Designing a nanobody against dihydrolipoamide acyltransferase

The target is a dihydrolipoamide acyltransferase from Bacteroidia, possibly just one domain of it. The site consists of beta strands and adjoining loops, with both hydrophobic and charged side chains.

Target sequence: MALKEGLSLTQKMVVTEKDTAIYHKSGKLEVFATPAMVAFMENTAVACIENDLEKSLDTVGIQIDTKHIKASKLGATITCTAKLVKAEAKKLSFEIVASDEEGVIGSAFHVRYVIDPVKFMSRL

Starting nanobody (VHH): QLQLVESGGGLVQAGGSLRLSCTASGSFKGMGWFRQGPGKEREFVAYIDDDGSFTYYADSVKGRFTISRDNAKNTLYLQMNSLKSEDTAVYYCAAVDEDDPSGYVWGKGTRVTVSS

Computed backbone of the complex, before any changes:
Amino acid sequence: MALKEGLSLTQKMVVTEKDTAIYHKSGKLEVFATPAMVAFMENTAVACIENDLEKSLDTVGIQIDTKHIKASKLGATITCTAKLVKAEAKKLSFEIVASDEEGVIGSAFHVRYVIDPVKFMSRL
Amino acid sequence: QLQLVESGGGLVQAGGSLRLSCTASGSFKGMGWFRQGPGKEREFVAYIDDDGSFTYYADSVKGRFTISRDNAKNTLYLQMNSLKSEDTAVYYCAAVDEDDPSGYVWGKGTRVTVSS
Repeated sequence: MALKEGLSLTQKMVVTEKDTAIYHKSGKLEVFATPAMVAFMENTAVACIENDLEKSLDTVGIQIDTKHIKASKLGATITCTAKLVKAEAKKLSFEIVASDEEGVIGSAFHVRYVIDPVKFMSRL
Repeated sequence: QLQLVESGGGLVQAGGSLRLSCTASGSFKGMGWFRQGPGKEREFVAYIDDDGSFTYYADSVKGRFTISRDNAKNTLYLQMNSLKSEDTAVYYCAAVDEDDPSGYVWGKGTRVTVSS
């Protein structure tokens, strides 16, 4: 198994009512919620390495440092790109950017740890 | 009212270098460079966050352009190396106002012409 630094994936979503701050109770406005953006960023990182990770293995998130600089409306299209920038043994570091139609709305540094899901779940 | 003023545009030969500057009238969050070539839509070039720890580039400029900022001077830079005729465009800086995260504030642009 060799996860190559430089692996990248771009995904898109459309902001629905379930993705808004009012729905998430993370604010009172009908705008793209910060936790929804973070979830999409993390999903994009998982997808970025899915086909290159050994099938018996999975990853868990251990850190995400996010900046959400611009609001996006209900119905906006969000484009998210994750790039694997460092692979050190079982520690995977990602740089993630999200944009709407106007430009970048957020960025993140994200770290995931490679685990055996059967063993991991058995020890909770 | 955040205002952005670009400078440093001009005529340059292919393979040459040019450095663009963008001076802001106040504090802002993330900022970037966009460009619009003749008959084309405005396109993303590069982004840098508030403390400079995160940068992101369009594929077409990766490895040739470098975005940076000097927060003491409220100034954003774009170092453009190995210029190609395809880089001919009006270059705009844009930033999200610290006090208004609803949209980008745009400069008036500076023209870059790359001759063969």

All structures and changes in binding described here are computed, not measured. Numbering runs sequentially along each chain rather than following an antibody scheme, and residues belong to the binder unless marked as the target's. Each variant is made from the current lead and compared with it, beginning with the starting nanobody.

1. Gly30 grazes target Ile69, and Asp100 has no lasting target contact. What is the expected effect of G30F with D100Y? Prediction: greatly diminished binding. Phe30 rests on target Ile69 and Tyr100 stays unengaged, but Asp50 loses its packing against target Lys67, as does Phe54 against target Ile96 and Phe109. Bulk at position 30 may displace the rest of the interface.

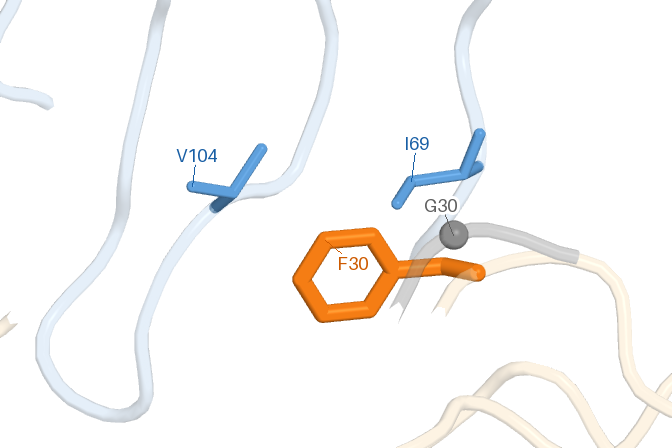
G30F beside target Ile69 and Val104, with the old residue gray, the new one orange and the target blue. Only one of the repeated predictions is pictured each time, with dashes for its possible hydrogen bonds; a bond that most other predictions lack is treated as absent in the text.

2. Asp51 forms a salt bridge with target Lys67, and Ser53 brushes target Lys67 and Phe109. Is D51W with S53L affinity-enhancing, affinity-reducing or neutral? Prediction: strongly affinity-reducing. Trp51 hardly reaches the lysine, Leu53 finds no steady partner, and Asp50 and Phe54 lose some packing. The missing charge pair is a likely cause.

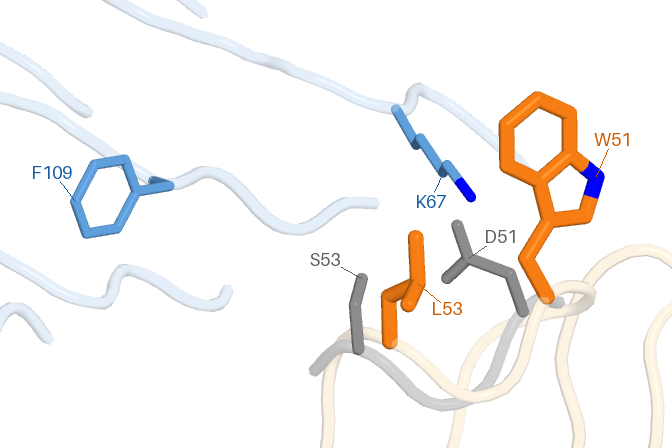
D51W and S53L with target Lys67 and Phe109.

3. Tyr47 lies against target Ile69 and Val104, while Pro101 shares a backbone hydrogen bond with target Ala71. Does Y47S with P101M improve binding? Prediction: no, it binds far worse. No reliable bound arrangement emerges. Serine is probably too small to cover the hydrophobic pair, though either substitution could be responsible.

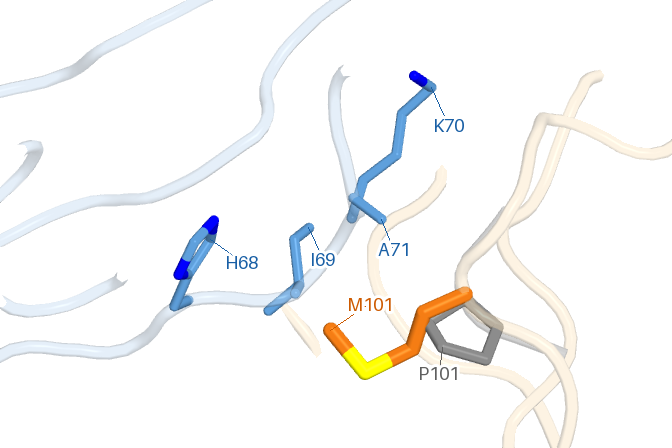
P101M with target His68, Ile69, Lys70 and Ala71.

4. Phe54 covers target Glu95, Ile96, Val97, Ser107 and Phe109, and Ser102 skims target Lys70, Ala71 and Glu102. Is binding tighter, looser or the same with F54Y and S102R? Prediction: much looser. Tyr54 packs against only target Glu95 and Ser107, and Arg102 remains peripheral. The added hydroxyl may pull the ring off its hydrophobic partners.

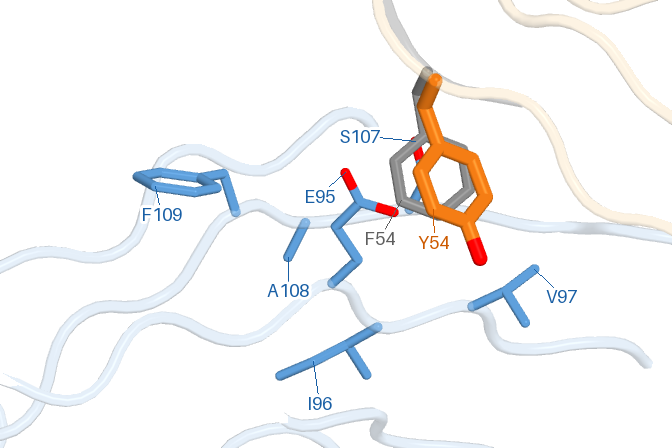
F54Y with target Glu95, Ile96, Val97, Ser107 and Phe109.

5. Tyr47 covers target Ile69 and Val104, and Asp51 pairs with target Lys67. What should Y47I with D51Q do to binding? Prediction: diminish it sharply. The binder cannot be placed with confidence. Removing an aromatic ring and a negative charge plausibly weakens two anchors at once.

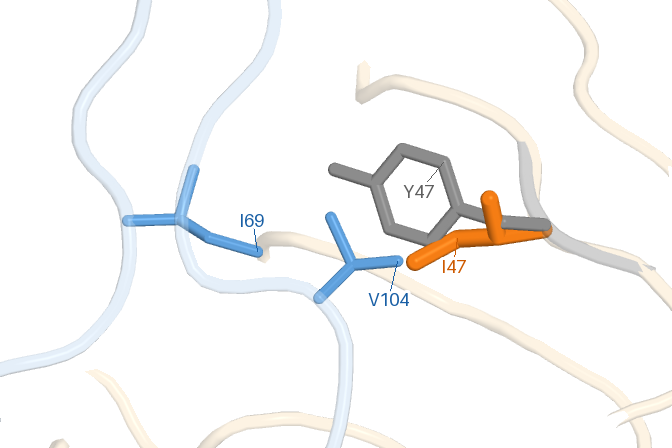
Y47I overlaid on the current lead's pose, with target Ile69 and Val104.

6. Phe28 makes no consistent target contact, and Pro101 hydrogen-bonds to target Ala71 through the backbone. How would you categorise F28K with P101S? Prediction: strongly affinity-reducing. The bound pose is uncertain, and the original contacts do not explain the loss, since serine can make the same backbone bond.

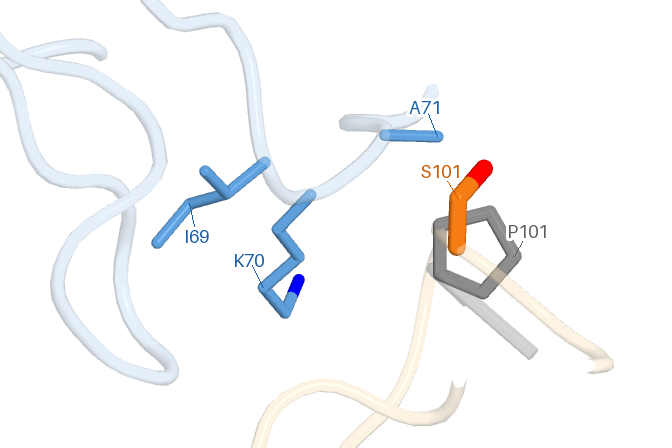
P101S with target Ile69, Lys70 and Ala71.

7. Gly30 and Thr55 lightly touch target Ile69 and Glu95, respectively. Does G30I with T55N make a better binder? Prediction: no, binding falls steeply. There is no dependable pose to inspect. Glycine may allow a close approach or backbone shape that branched isoleucine cannot, although T55N may also contribute.

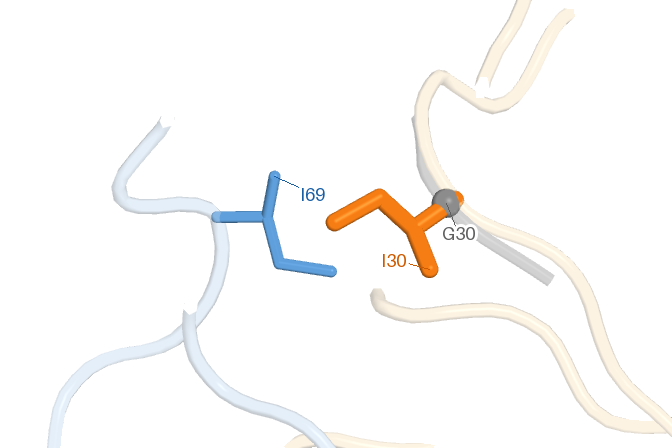
G30I overlaid on the current lead's pose, with target Ile69.

8. Gly30 grazes target Ile69. Tyr104 lies against target Lys70, Glu102, Gly103 and Val104, hydrogen-bonding to that glutamate and to the valine's backbone. What is your verdict on G30V with Y104H? Prediction: much looser binding. The complex has no trustworthy pose. Histidine may lack tyrosine's reach, and valine may crowd position 30.

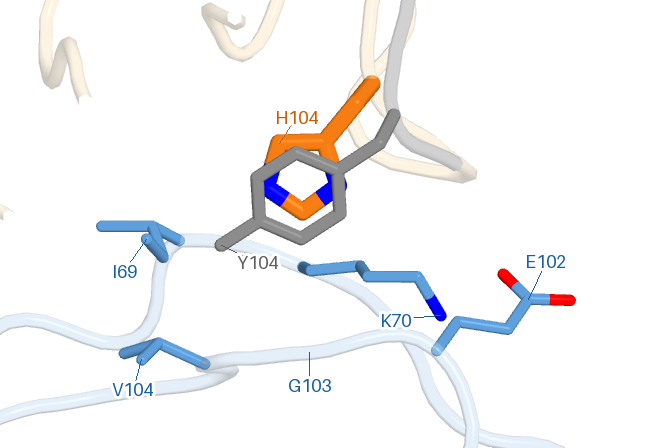
Y104H with target Ile69, Lys70, Glu102, Gly103 and Val104.

9. Asp49 forms a salt bridge with target Lys67, and Ser53 skims target Lys67 and Phe109. What effect do you expect from D49Y with S53G? Prediction: greatly diminished binding. Tyr49 meets target Ile69, Val104 and Ser107 and hydrogen-bonds to the backbone of target Gly106, while Gly53 has no steady contact. These gains apparently cannot repay the lost salt bridge and reduced packing by Asp50 and Phe54.

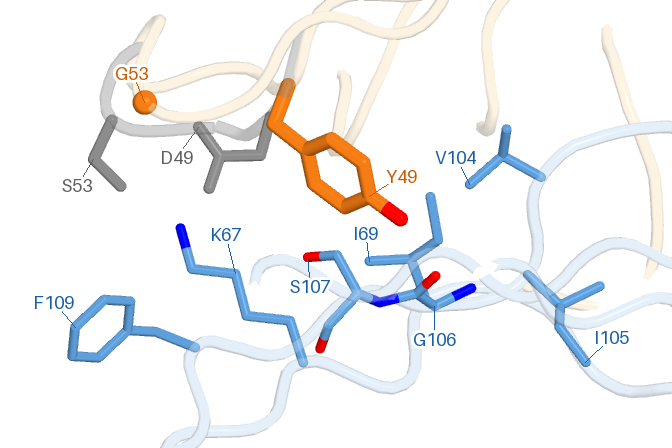
D49Y and S53G with target Lys67, Ile69, Val104, Gly106 and Ser107.

10. Tyr56 rests on target Val97, and Tyr104 spans target Lys70 and Glu102 through Val104. Does Y56S with Y104R enhance, reduce or preserve affinity? Prediction: it reduces affinity greatly. No convincing pose is found, perhaps because two aromatic packing surfaces disappear together.

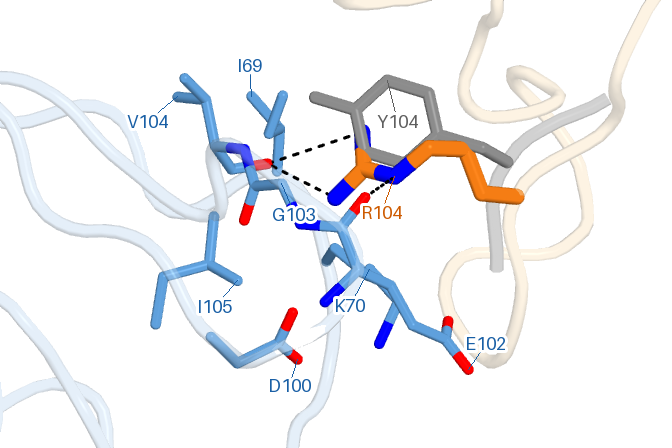
Y104R with target Lys70, Glu102, Gly103 and Val104.

11. Phe28 has no stable target partner, and Pro101 makes its backbone bond with target Ala71. Does F28N with P101I improve binding? Prediction: yes, binding goes up. Ile101 keeps the bond and adds packing against target Ile69, while Asn28 stays unengaged and Asp50 loses packing against target Lys67. The new hydrophobic contact may help, but neither substitution is tested alone. This variant becomes the current lead.

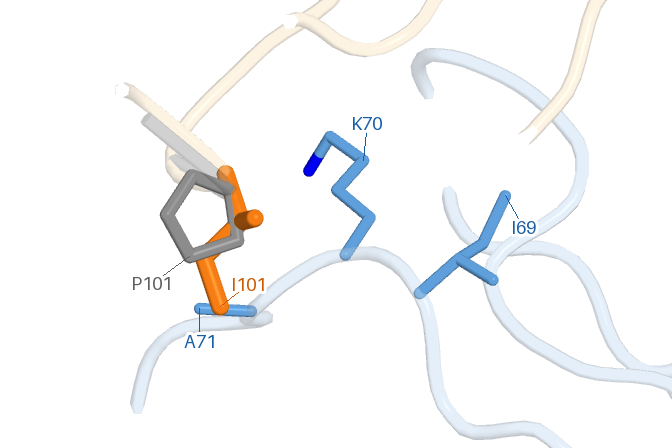
P101I with target Ile69, Lys70 and Ala71.

12. Asp51 pairs with target Lys67, and Ile101 contacts target Ile69 and Ala71. Tighter, looser or the same with D51E and I101L? Prediction: about the same, so the current lead stays. Glu51 keeps the salt bridge, and Leu101 keeps the backbone bond but leaves target Ile69. Ser102 gains a backbone hydrogen bond to target Lys70, while Asp49 loses packing against target Lys67. These shifts may cancel.

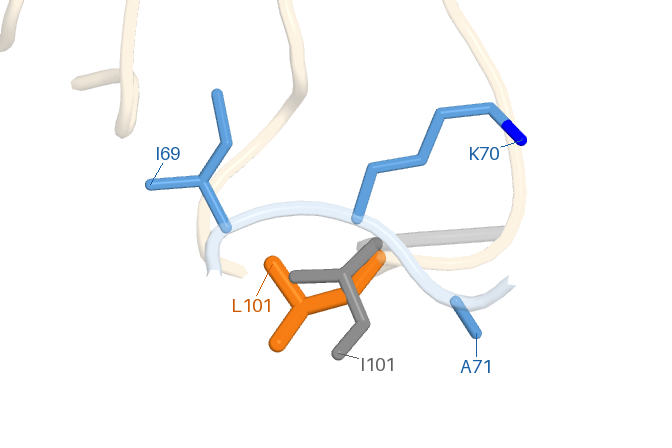
I101L with target Ile69, Lys70 and Ala71.

13. Lys29 leans on target Ile69, which Gly30 only brushes. What is the expected effect of K29Y with G30N? Prediction: diminished binding. Asn30 takes over that contact from position 29, and Ser102 gains a backbone hydrogen bond to target Lys70. However, Tyr47 leaves target Ile69, and Phe54 leaves target Ile96 and Val97, suggesting that the aromatic anchors sit less well.

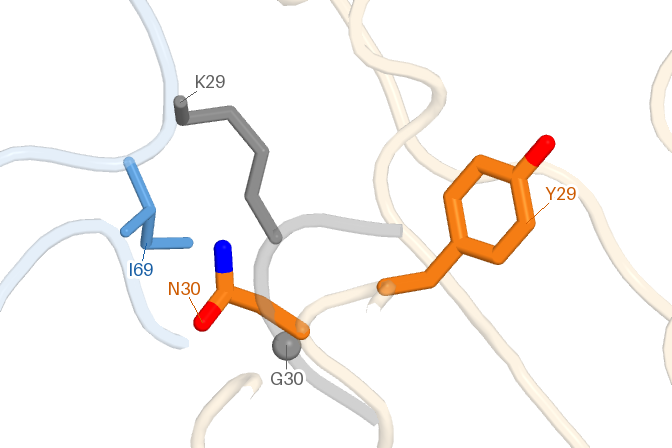
K29Y and G30N with target Ile69.

14. Lys29 and Ile101 both press against target Ile69, and Ile101 also bonds to target Ala71. How would you classify K29Y with I101S? Prediction: strongly affinity-reducing. Tyr29 contacts target Ile69, whereas Ser101 retains only the backbone bond. Lost packing or a poorly suited tyrosine may contribute, but the contacts hardly explain so large a drop.

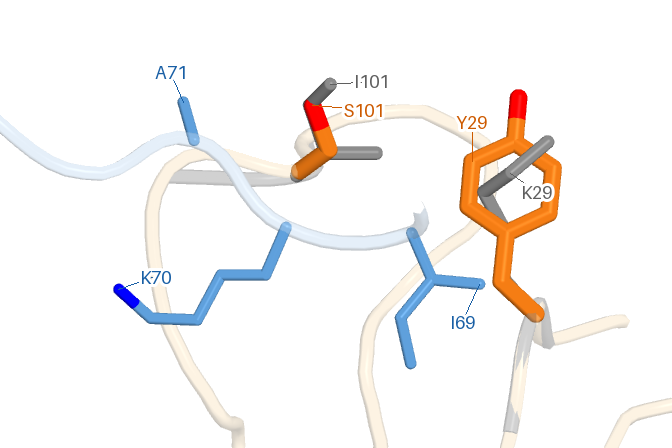
K29Y and I101S with target Ile69, Lys70 and Ala71.

15. Binder Gly103 grazes target Lys70 and Glu102, while Tyr104 packs there and hydrogen-bonds to target Glu102 and Val104. Does G103W with Y104M bind better? Prediction: no, far worse. Trp103 makes only glancing contact. Met104 still meets target Lys70 and Glu102 but loses both hydrogen bonds and the packing against target Gly103 and Val104, probably the main cost.

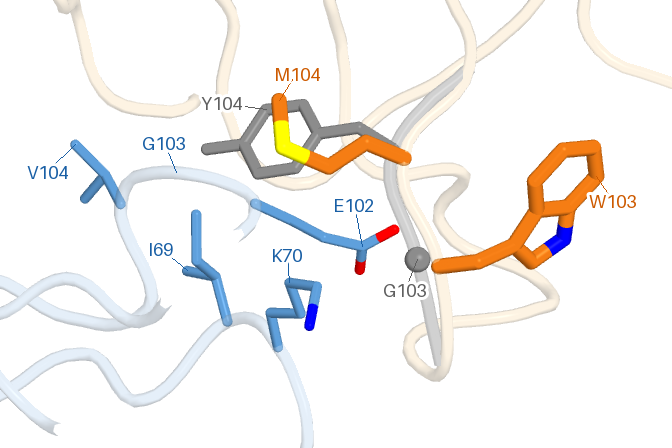
G103W and Y104M with target Lys70, Glu102, Gly103 and Val104.

16. Tyr47 covers target Ile69 and Val104, and Tyr104 engages target Lys70 and Glu102 through Val104. What is your verdict on Y47V with Y104E? Prediction: much looser binding. The binder's placement is unreliable. Both rings around target Val104 are gone, and the new glutamate may repel target Glu102.

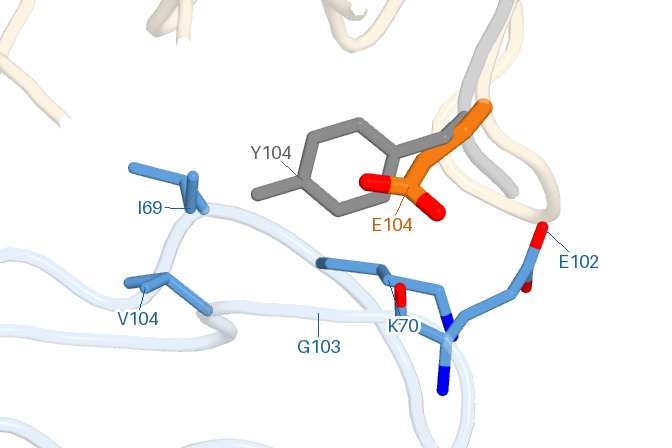
Y104E overlaid on the current lead's pose, with target Lys70, Glu102 and Val104.

17. Binder Gly103 skims target Lys70 and Glu102, which Tyr104 contacts along with target Gly103 and Val104. What should G103A with Y104R do to binding? Prediction: diminish it greatly. No credible pose results. Although arginine could pair with target Glu102, charge seems a poor replacement for the tyrosine's fit.

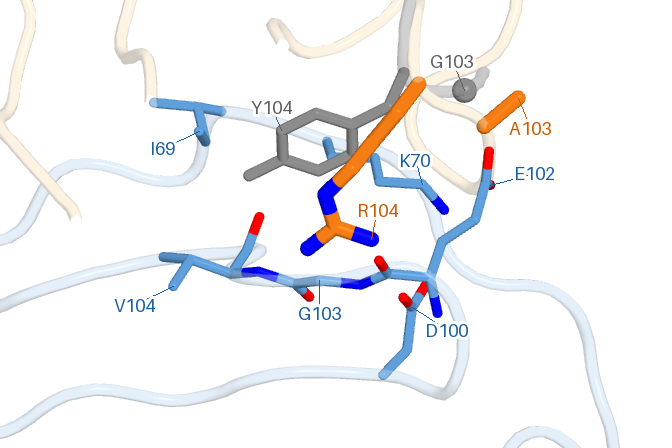
G103A and Y104R overlaid on the current lead's pose, with target Lys70, Glu102 and Val104.

18. Ile101 contacts target Ile69 and Ala71, and binder Gly103 brushes target Lys70 and Glu102. Is I101S with G103T affinity-enhancing, affinity-reducing or neutral? Prediction: affinity-enhancing. Ser101 gives up target Ile69 but keeps the backbone bond, and Thr103 adds a hydrogen bond to target Glu102. Since Ser101 also appears in two much poorer variants, threonine is the likelier contributor, though it is never isolated. This variant becomes the current lead.

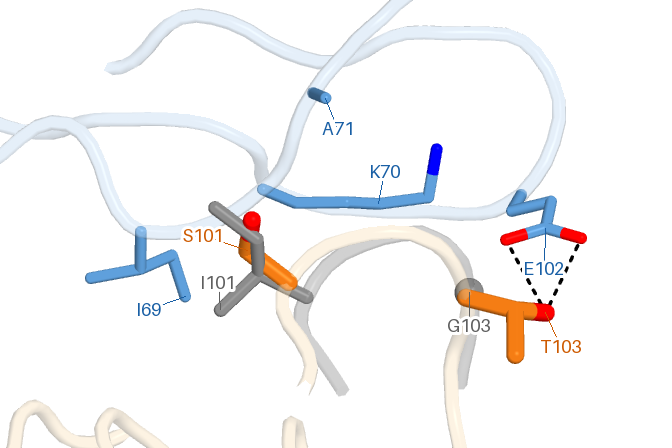
I101S and G103T with target Ile69, Lys70, Ala71 and Glu102.

19. Phe54 covers target Glu95, Ile96, Val97, Ser107 and Phe109, and Tyr56 rests on target Val97. Tighter, looser or the same with F54Q and Y56F? Prediction: much looser. Gln54 hydrogen-bonds to target Ser107 and the backbone of target Ala108, while Phe56 covers target Glu95, Ile96, Val97 and Ser107. Neither packs against target Phe109, and the new polar bonds probably cannot compensate for the ring lost at position 54.

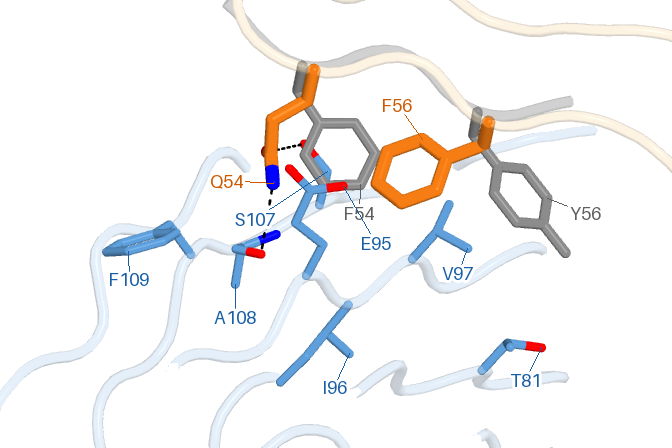
F54Q and Y56F with target Glu95, Ile96, Val97, Ser107, Ala108 and Phe109.

The best design overall is variant 18, which carries F28N, P101S and G103T relative to the start. It is predicted to bind far better than the starting nanobody, and its interface is modelled with confidence.

Final sequence: QLQLVESGGGLVQAGGSLRLSCTASGSNKGMGWFRQGPGKEREFVAYIDDDGSFTYYADSVKGRFTISRDNAKNTLYLQMNSLKSEDTAVYYCAAVDEDDSSTYVWGKGTRVTVSS

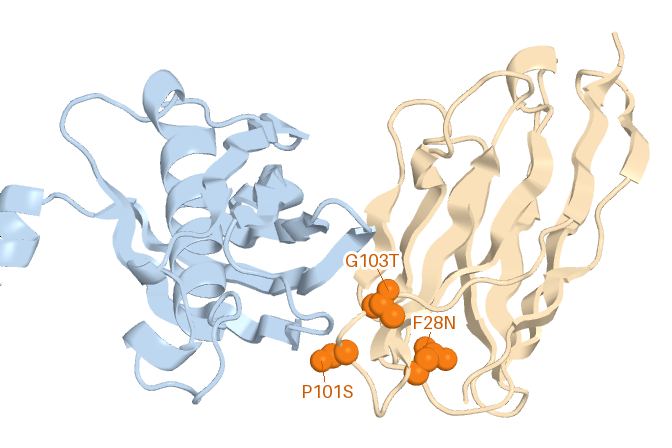
The final complex, with the target pale blue, the binder pale orange and side chains that differ from the start as orange spheres.

For this target, the predictions favor aromatic anchors beside an acidic cluster. Phe54 covers the target strands around Val97 and Phe109, with Tyr56 alongside. Tyr47 covers target Ile69 and Val104, and Tyr104 combines ring packing with hydrogen bonds to target Glu102 and Val104. Asp49, Asp50 and Asp51 all pair with target Lys67, and glutamate appears acceptable at position 51. Lys29 and Val96 add packing against target Ile69.

The room for predicted improvement seems to lie in the loop before Tyr104. Position 101 keeps its backbone bond to target Ala71 with several different side chains, and position 103 appears to suit a small hydrogen-bond donor facing target Glu102. Because substitutions come in pairs, these preferences remain inferences. The predictions argue against replacing the aromatic anchors, neutralising the acids, enlarging Gly30 or putting tyrosine at position 29, even where the replacement makes new contacts of its own.